User: The target is a DUF4154 domain-containing protein from Photobacterium.

Target sequence: MLRRLYPALLYTIACLALPLSWAAQAKNQHSQRFSEHDIKAVYVYRLASFIRWPEGKNSNIKYCTLGEDRTTRSLHALFEKPSSRGKLEAIASLTDAALHCDLLFITHDAIQPITPLPQYKGLLTISDSPNMLSEGGMIELRTLNYQIKPILHKGNIHNGLLTVSSQLLRIALIADAKEDKGGKYE

Starting minibinder: NLTPSEGLKKVADLIKEYEDQPGSAEEFKKAFEKAFAKLKEAAEGEKEVKGRMEQLKQLYEQLLKKLEQ

Backbone model:
């Protein structure tokens, strides 16, 4: 009688579904591990503490993003946490950056429309785009051997009247050491 | 009657409007310089506004250099 087989099959499916539900919960706990984009977002957030802004501005650092990608979404998620300091704003133009930003993260796709990148007084520029430093940017976040390394262009940073802490200088890579002395030779 | 924030916005809007739809560069320069002078007066004693004002000026100067090419 087919009716007896169907109830047994339904119980078997339900039992298998319970382990799948627990596996989904384990994946949710496992998905709490940080992605590459989450790690980049933490770098962007923390890099401000290694920078001295002109006029003694070291609090209320205004973070901005130009362009949208997975890293900017991770950064927005980080700033939704009550423990985060400062504010994050998605902007659409360099005029918005001049109005509202102290630290600007620029996505790869947003680089070309705004080259050369700004070196405005008191505006720190960060990107994970290749060659952003040669386009006038200040800090590149590069993935090397599954690690994220900040790469500093000291000359571009100096032109923005920003100062890098010795702590960051010790752990970062330095792009073109000769150009890093450009502010001192001006 | 113009607040520092309103002055910043006016100068920024002039730059953005010119970038979006370029017209006469001479008219743009005149409008920018007029708005920037008003902003400079409103920004007196306001350090953060002066910083933003200087950033807008740097953006304007970069735009002018592109017009010479």
């Amino acid at each position: 009688m087919l009716r007896r087989l169907y109830p047994a099959l339904l119980y078997t499916i339900a039992c298998l579904a319970l382990p799948l539900s627990w596996a989904a919960q384990a994946k949710n706990q496992h998905s709490q591990r940080f992605s590459e984009h989450d790690i980049k977002a933490v770098y962007v957030y923390r890099l401000a503490s290694f920078i001295r802004w002109p006029e003694g501005k070291n609090s209320n650092i205004k973070y901005c993003t130009l362009g949208e990608d997975r890293t900017t979404r991770s950064l927005h998620a980080l700033f939704e946490k009550p423990s985060s300091r400062g504010k994050l704003e998605a902007i659409a133009s360099l005029t918005d950056a001049a109005l509202h930003c102290d630290l600007l993260f620029i996505t790869h796709d947003a680089i070309q429309p705004i080259t050369p990148l700004p070196q405005y007084k008191g505006l720190l520029t960060i990107s994970d785009s290749p060659n952003m430093l040669s386009e006038g940017g200040m800090i590149e976040l590069r993935t090397l051997n599954y690690q994220i390394k900040p790469i500093l262009h000291k000359g571009n940073i100096h032109n923005g009247l920003l100062t890098v802490s010795s702590q960051l200088l010790r752990i970062a890579l330095i792009a073109d050491a000769k150009e890093d002395k450009g502010g001192k030779y001006e | 009657n113009l607040t520092p924030s309103e002055g910043l916005k006016k100068v920024a809007d002039l730059i953005k409007e010119y970038e979006d739809q370029p017209g006469s560069a001479e008219e743009f320069k005149k409008a920018f310089e007029k708005a920037f002078a008003k902003l400079k007066e409103a920004a007196e004693g306001e350090k953060e506004v002066k910083g933003r004002m200087e950033q807008l000026k740097q953006l304007y100067e970069q735009l002018l250099k592109k017009l010479e090419q």

Advisor: All structures and effects on binding discussed here come from computation, not experiment.

User: True or false: mutating binder Arg52 to Pro and Gln55 to Val would boost predicted affinity.

Advisor: False; predicted affinity goes down, with no reliable pose. Both sit in helix 3, where Arg52 forms a salt bridge with target Asp102 and both hydrogen-bond to the target's backbone. Neither new side chain can make those bonds, and proline may also disrupt the helix.

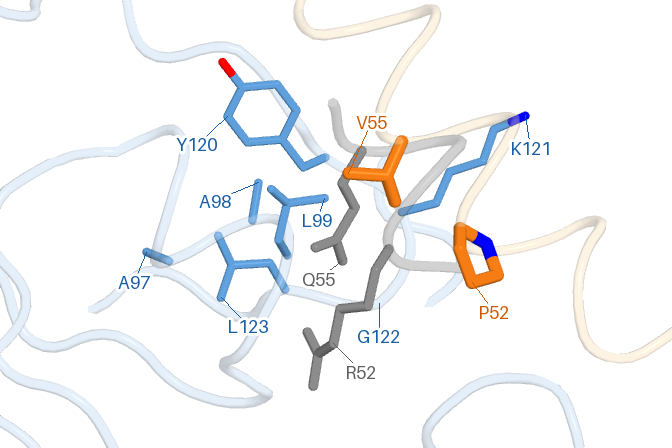
Arg52 to Pro and Gln55 to Val near target Ala98, Leu99 and Lys121, with old side chains gray, new ones orange and target residues blue. In every panel, a dashed line is a polar contact in that particular model; only those that persist from model to model count as bonds in the text.

User: Do Glu44 to Ser, Gln58 to Leu and Leu59 to Asp render the binder less effective?

Advisor: Yes, it is predicted to bind less well, and its placement becomes uncertain. Glu44, in a loop, has no lasting target contact, but Gln58 bonds to the target's Lys121 backbone, and Leu59 rests against target Leu94, Thr95 and Tyr120. A charge in that largely nonpolar patch is one plausible cause.

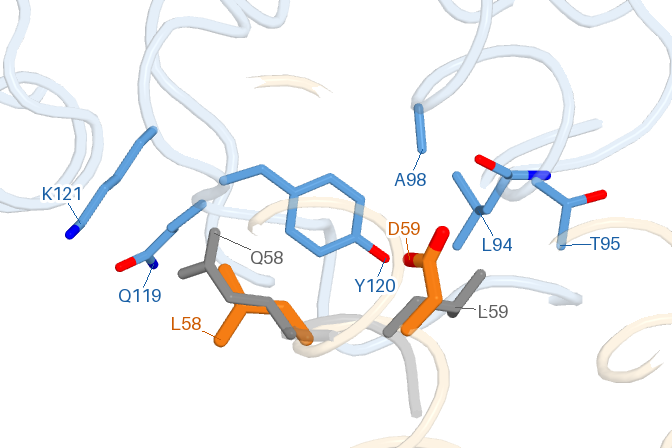
Leu59 to Asp and Gln58 to Leu, overlaid on the earlier pose, near target Leu94, Tyr120 and Lys121.

User: Would Glu54 to Asp be a step backward?

Advisor: Yes, modelled binding worsens and no clear pose emerges. Glu54 only grazes target Lys121, so contacts explain little. Aspartate's weaker preference for helices may matter.

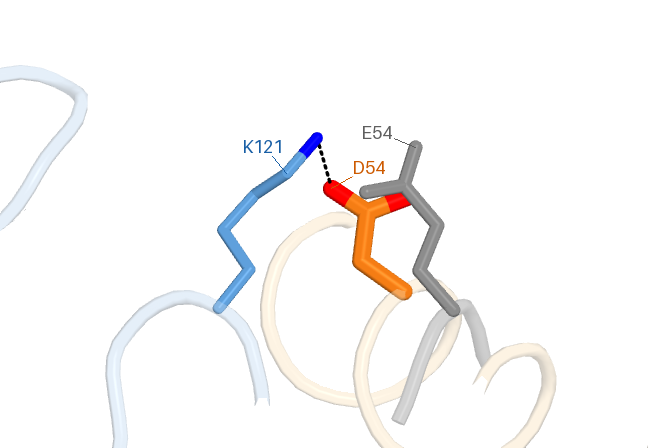
Glu54 to Asp beside target Lys121.

User: If Lys47 were mutated to Asp, would binding suffer?

Advisor: Yes, it is expected to suffer, again without a dependable pose. Lys47 in helix 3 just brushes target Glu55, so the charge reversal might introduce repulsion.

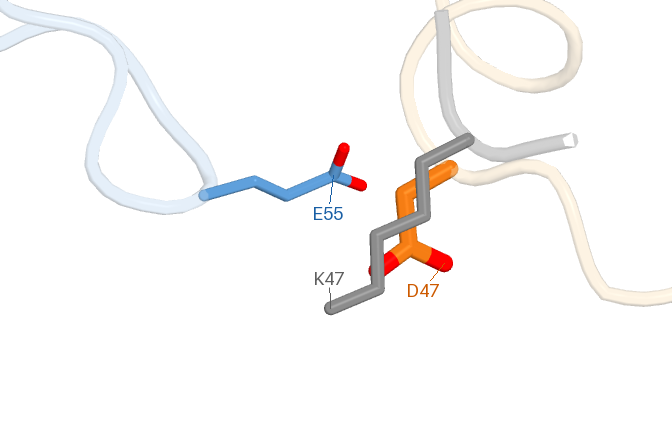
Lys47 to Asp beside target Glu55.

User: True or false: Ala12 to Lys, Leu59 to Phe and Lys66 to Phe would raise affinity.

Advisor: False; computed affinity falls and the docking is unresolved. Ala12 in helix 1 lies against target Leu99, while Lys66 hardly reaches target Thr115. Larger side chains at 12 and 59 could crowd the interface, but this round cannot separate the causes.

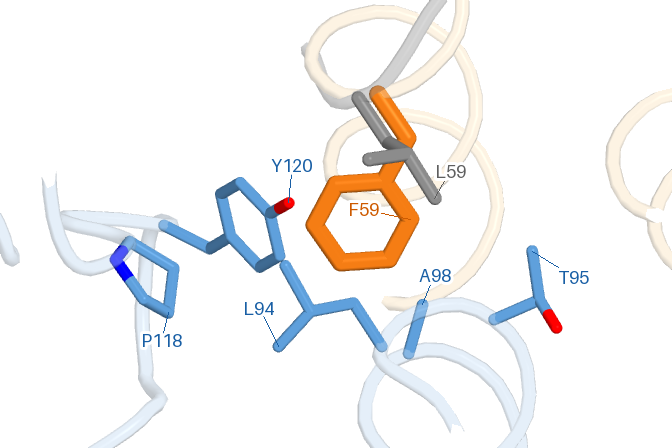
Leu59 to Phe, overlaid on the earlier pose, near target Leu94, Thr95 and Tyr120.

User: Do Lys16 to Gln, Glu48 to Met and Gln62 to Leu make the binder less effective?

Advisor: Yes, less effective in the prediction, with no trustworthy pose. Lys16 and Gln62 make only glancing contacts. Glu48 forms salt bridges with target Lys57 and Lys62, which methionine cannot replace, so it is the likeliest suspect.

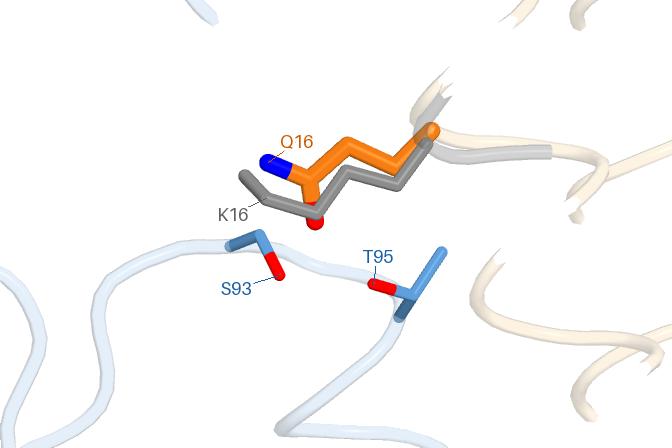
Lys16 to Gln, overlaid on the earlier pose, near target Ser93 and Thr95.

User: Would Glu54 to Asp with Leu59 to Gly be a step backward?

Advisor: Yes, predicted binding worsens and the pose is undetermined. Glycine removes the side chain that meets target Leu94, Thr95 and Tyr120, and may loosen the helix. However, Asp54 is already unfavorable alone.

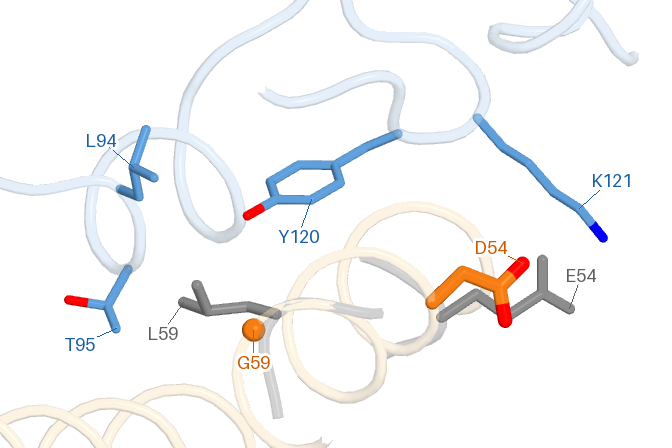
Leu59 to Gly and Glu54 to Asp, overlaid on the earlier pose, near target Leu94, Tyr120 and Lys121.

User: With Lys40 to Glu, Gly51 to Tyr and Leu59 to Ala, would binding suffer?

Advisor: No, predicted binding actually improves, and this design replaces the start as the reference. Tyr51 packs against target Lys57, where glycine offered no stable contact. Ala59 keeps only target Tyr120, and position 40 in helix 2 stays off the interface. The added ring may help, though no single mutation can claim the gain.

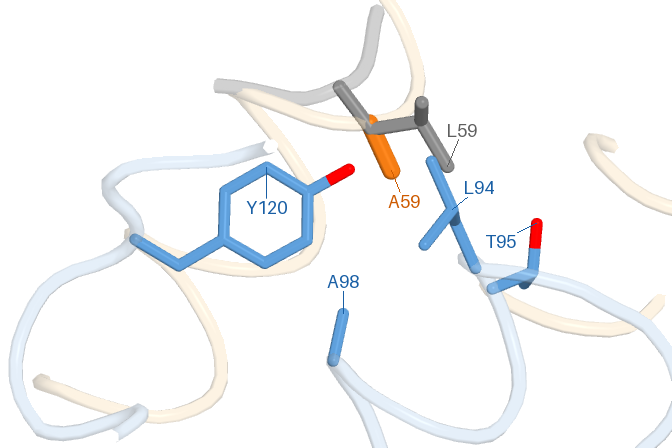
Leu59 to Ala near target Leu94, Thr95 and Tyr120.

User: True or false: Lys47 to Tyr and Tyr51 to Ala would boost affinity.

Advisor: False; modelled affinity drops. Tyr47 gains packing and a backbone hydrogen bond with target Glu55, but Ala51 loses target Lys57. This suggests, without proving, that the ring is more useful at 51.

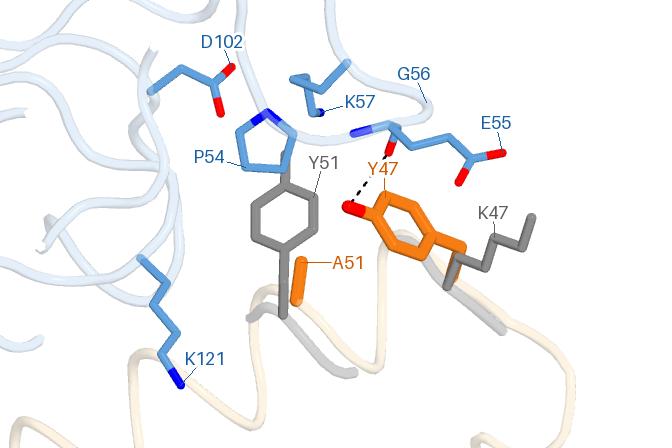
Tyr51 to Ala and Lys47 to Tyr near target Glu55 and Lys57.

User: Does Ala12 to Tyr render the binder less effective?

Advisor: No; it is predicted to be about equally effective, so the reference stays. Tyrosine keeps target Leu99, reaches Thr95 and hydrogen-bonds to Asp96, while binder Arg52 loses target His100. Extra contacts need not bring a net gain.

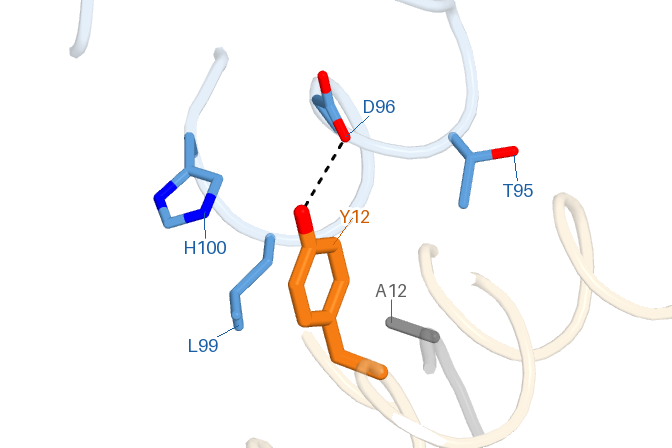
Ala12 to Tyr near target Thr95, Asp96 and Leu99.

User: Would Ala12 to Glu be a step backward?

Advisor: No, a predicted step forward, and the new reference. Position 12 trades target Leu99 for packing and a hydrogen bond with target His100, a suitable partner for a carboxylate. The pose shifts, bringing binder Ile15 and Lys16 onto Leu99, so the benefit may extend beyond that bond.

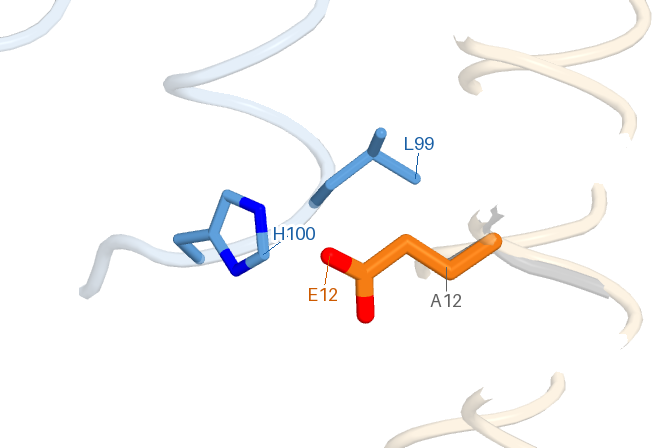
Ala12 to Glu near target Leu99 and His100, with the old binder overlaid on the new pose.

User: If Glu12 then became Arg, would binding suffer?

Advisor: Yes, computed binding suffers badly. Arginine forms a salt bridge with target Asp96 and touches Thr95 and Leu99, but abandons His100 as the pose moves. Engaging His100 appears more valuable here than pairing with Asp96.

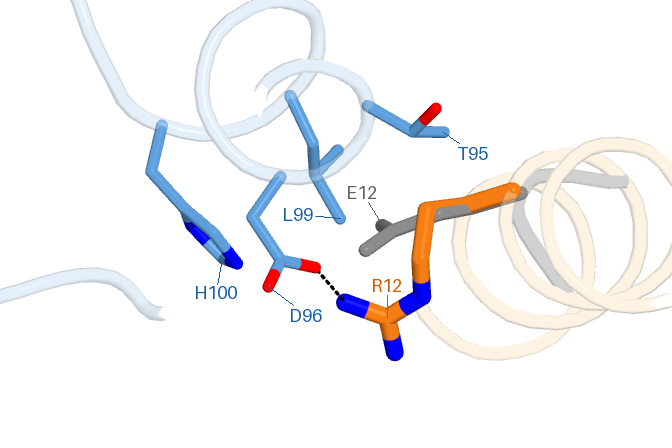
Glu12 to Arg near target Asp96 and His100, with the old binder overlaid on the new pose.

User: True or false: Glu48 to Leu would boost affinity.

Advisor: False; predicted affinity plunges, leaving no credible pose. In the reference, Glu48 hydrogen-bonds to target Asn58, which leucine's side chain cannot do. Together with the earlier methionine variant, this suggests a need for polarity here.

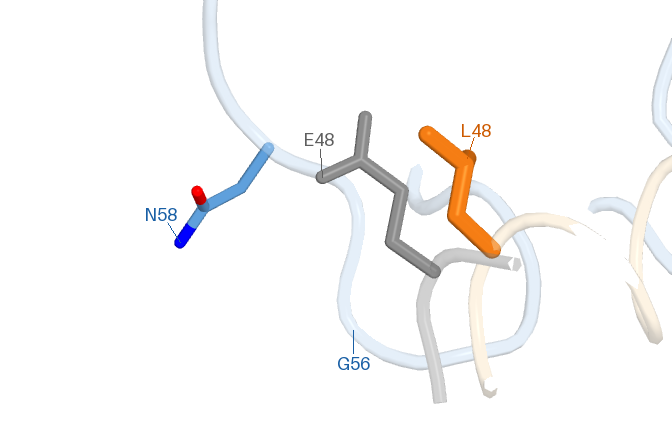
Glu48 to Leu near target Gly56 and Asn58.

User: Does Gln55 to Asn render the binder less effective?

Advisor: No, it is modelled as more effective and becomes the reference. Gln55 only skims the target at this stage. In a shifted pose, Asn55 hydrogen-bonds to the backbones of target Ala98 and Lys121 and packs against Tyr120. The shorter amide seems to fit better.

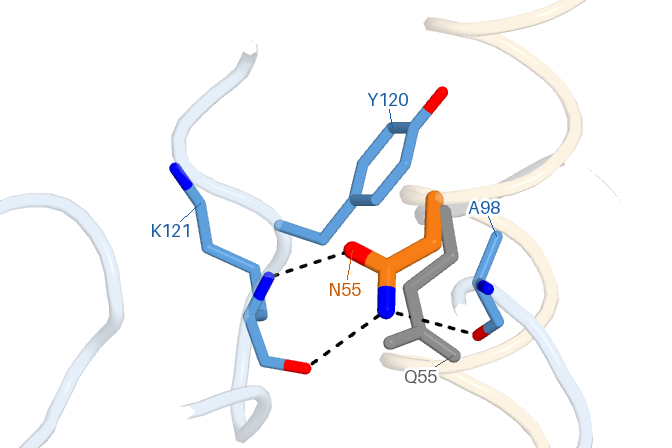
Gln55 to Asn near target Ala98, Tyr120 and Lys121, with the old binder overlaid on the new pose.

User: Would Lys16 to His with Asn55 to Phe be a step backward?

Advisor: Yes, predicted binding worsens sharply. Phe55 touches target Ala97, Ala98, Tyr120 and Leu123 but forfeits the backbone bonds. His16 exchanges a salt bridge with target Asp96 for a hydrogen bond, and binder Glu12 loses its bond to target His100. Nonpolar contact apparently cannot repay these combined losses.

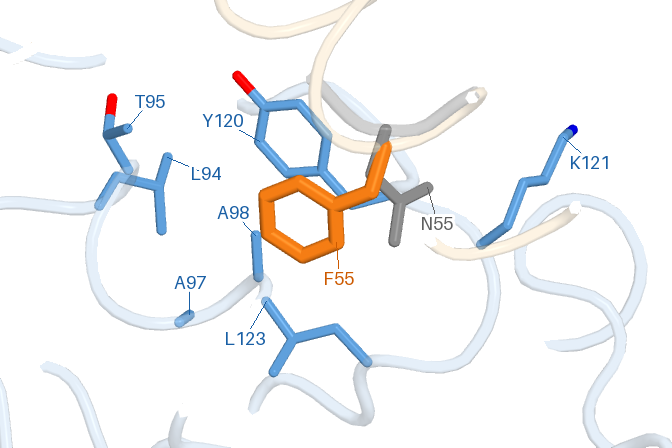
Asn55 to Phe near target Ala98, Tyr120 and Lys121.

User: With Arg52 to Lys and Gln58 to Met, would binding suffer?

Advisor: No, it is expected to improve, making this the reference. Lys52 retains target Leu99 and gives up arginine's backbone bonds and Asp102 salt bridge, but also escapes the like charge of target Lys57. Met58 lies against target Tyr120, as glutamine did. Less repulsion or better nonpolar packing could each explain the gain.

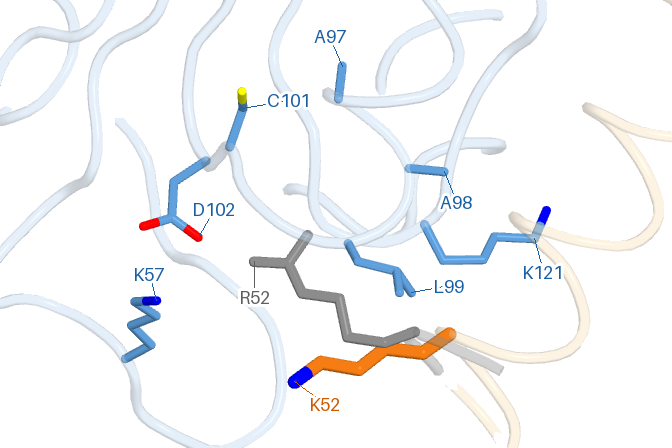
Arg52 to Lys near target Lys57, Leu99 and Asp102.

User: True or false: Met58 to Glu and Ala59 to Met would boost affinity.

Advisor: False; computed affinity falls steeply. Glu58 puts a charge against target Tyr120, and Met59 fills in against target Thr95, Leu99 and Tyr120, which alanine scarcely or never reaches. Binder Leu8, Glu12 and Ile15 lose packing contacts, so the added bulk may push helix 1 away.

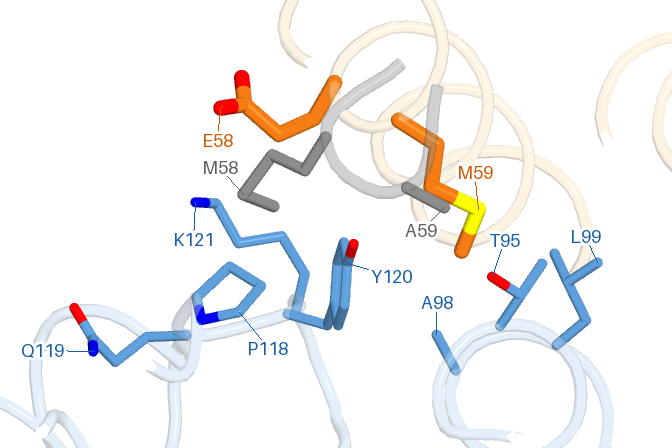
Ala59 to Met and Met58 to Glu near target Thr95, Leu99 and Tyr120.

User: Which design is best overall?

Advisor: The one carrying Ala12 to Glu, Lys40 to Glu, Gly51 to Tyr, Arg52 to Lys, Gln55 to Asn, Gln58 to Met and Leu59 to Ala. It is predicted to bind far better than the start, with a well-defined interface.

Final sequence: NLTPSEGLKKVEDLIKEYEDQPGSAEEFKKAFEKAFAKLEEAAEGEKEVKYKMENLKMAYEQLLKKLEQ

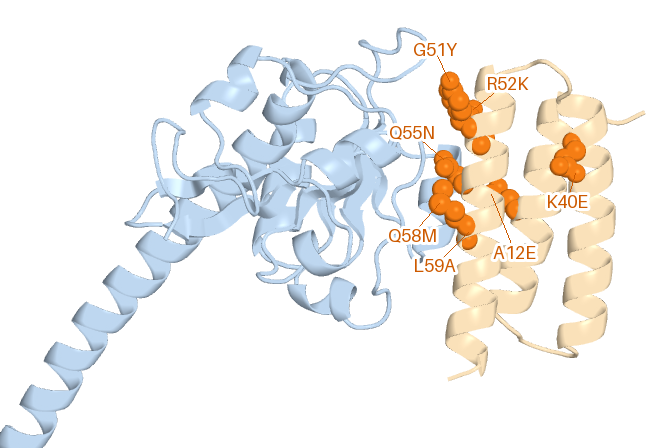
The final complex, with the target pale blue, the binder pale orange and side chains that differ from the start as orange spheres.

User: What does this target want from a binder?

Advisor: The predictions favor helices 1 and 3 meeting the target around Thr95, Leu99 and Tyr120. Binder Leu8, Ile15, Lys52, Leu56 and Met58 supply the packing there, while the ring of binder Tyr51 covers target Pro54, Glu55, Lys121 and Leu161.

The best-supported polar choices are glutamate at 12 for target His100 and a short amide at 55 for the target's Ala98 and Lys121 backbones. Binder Lys16 pairs with target Asp96, Glu19 bonds to target Ser93 and Thr95, and Gln62 and Lys66 bond to the backbone of the target's Pro113 to Pro116 loop.

The predictions disfavor arginine at 12, aspartate at 47 or 54, and leucine at 48, even though Glu48 is not among the final contacts. More tentatively, because these come from combined mutations, they favor keeping alanine at 59 and avoiding proline at 52, nonpolar side chains at 55 and a negative charge at 58.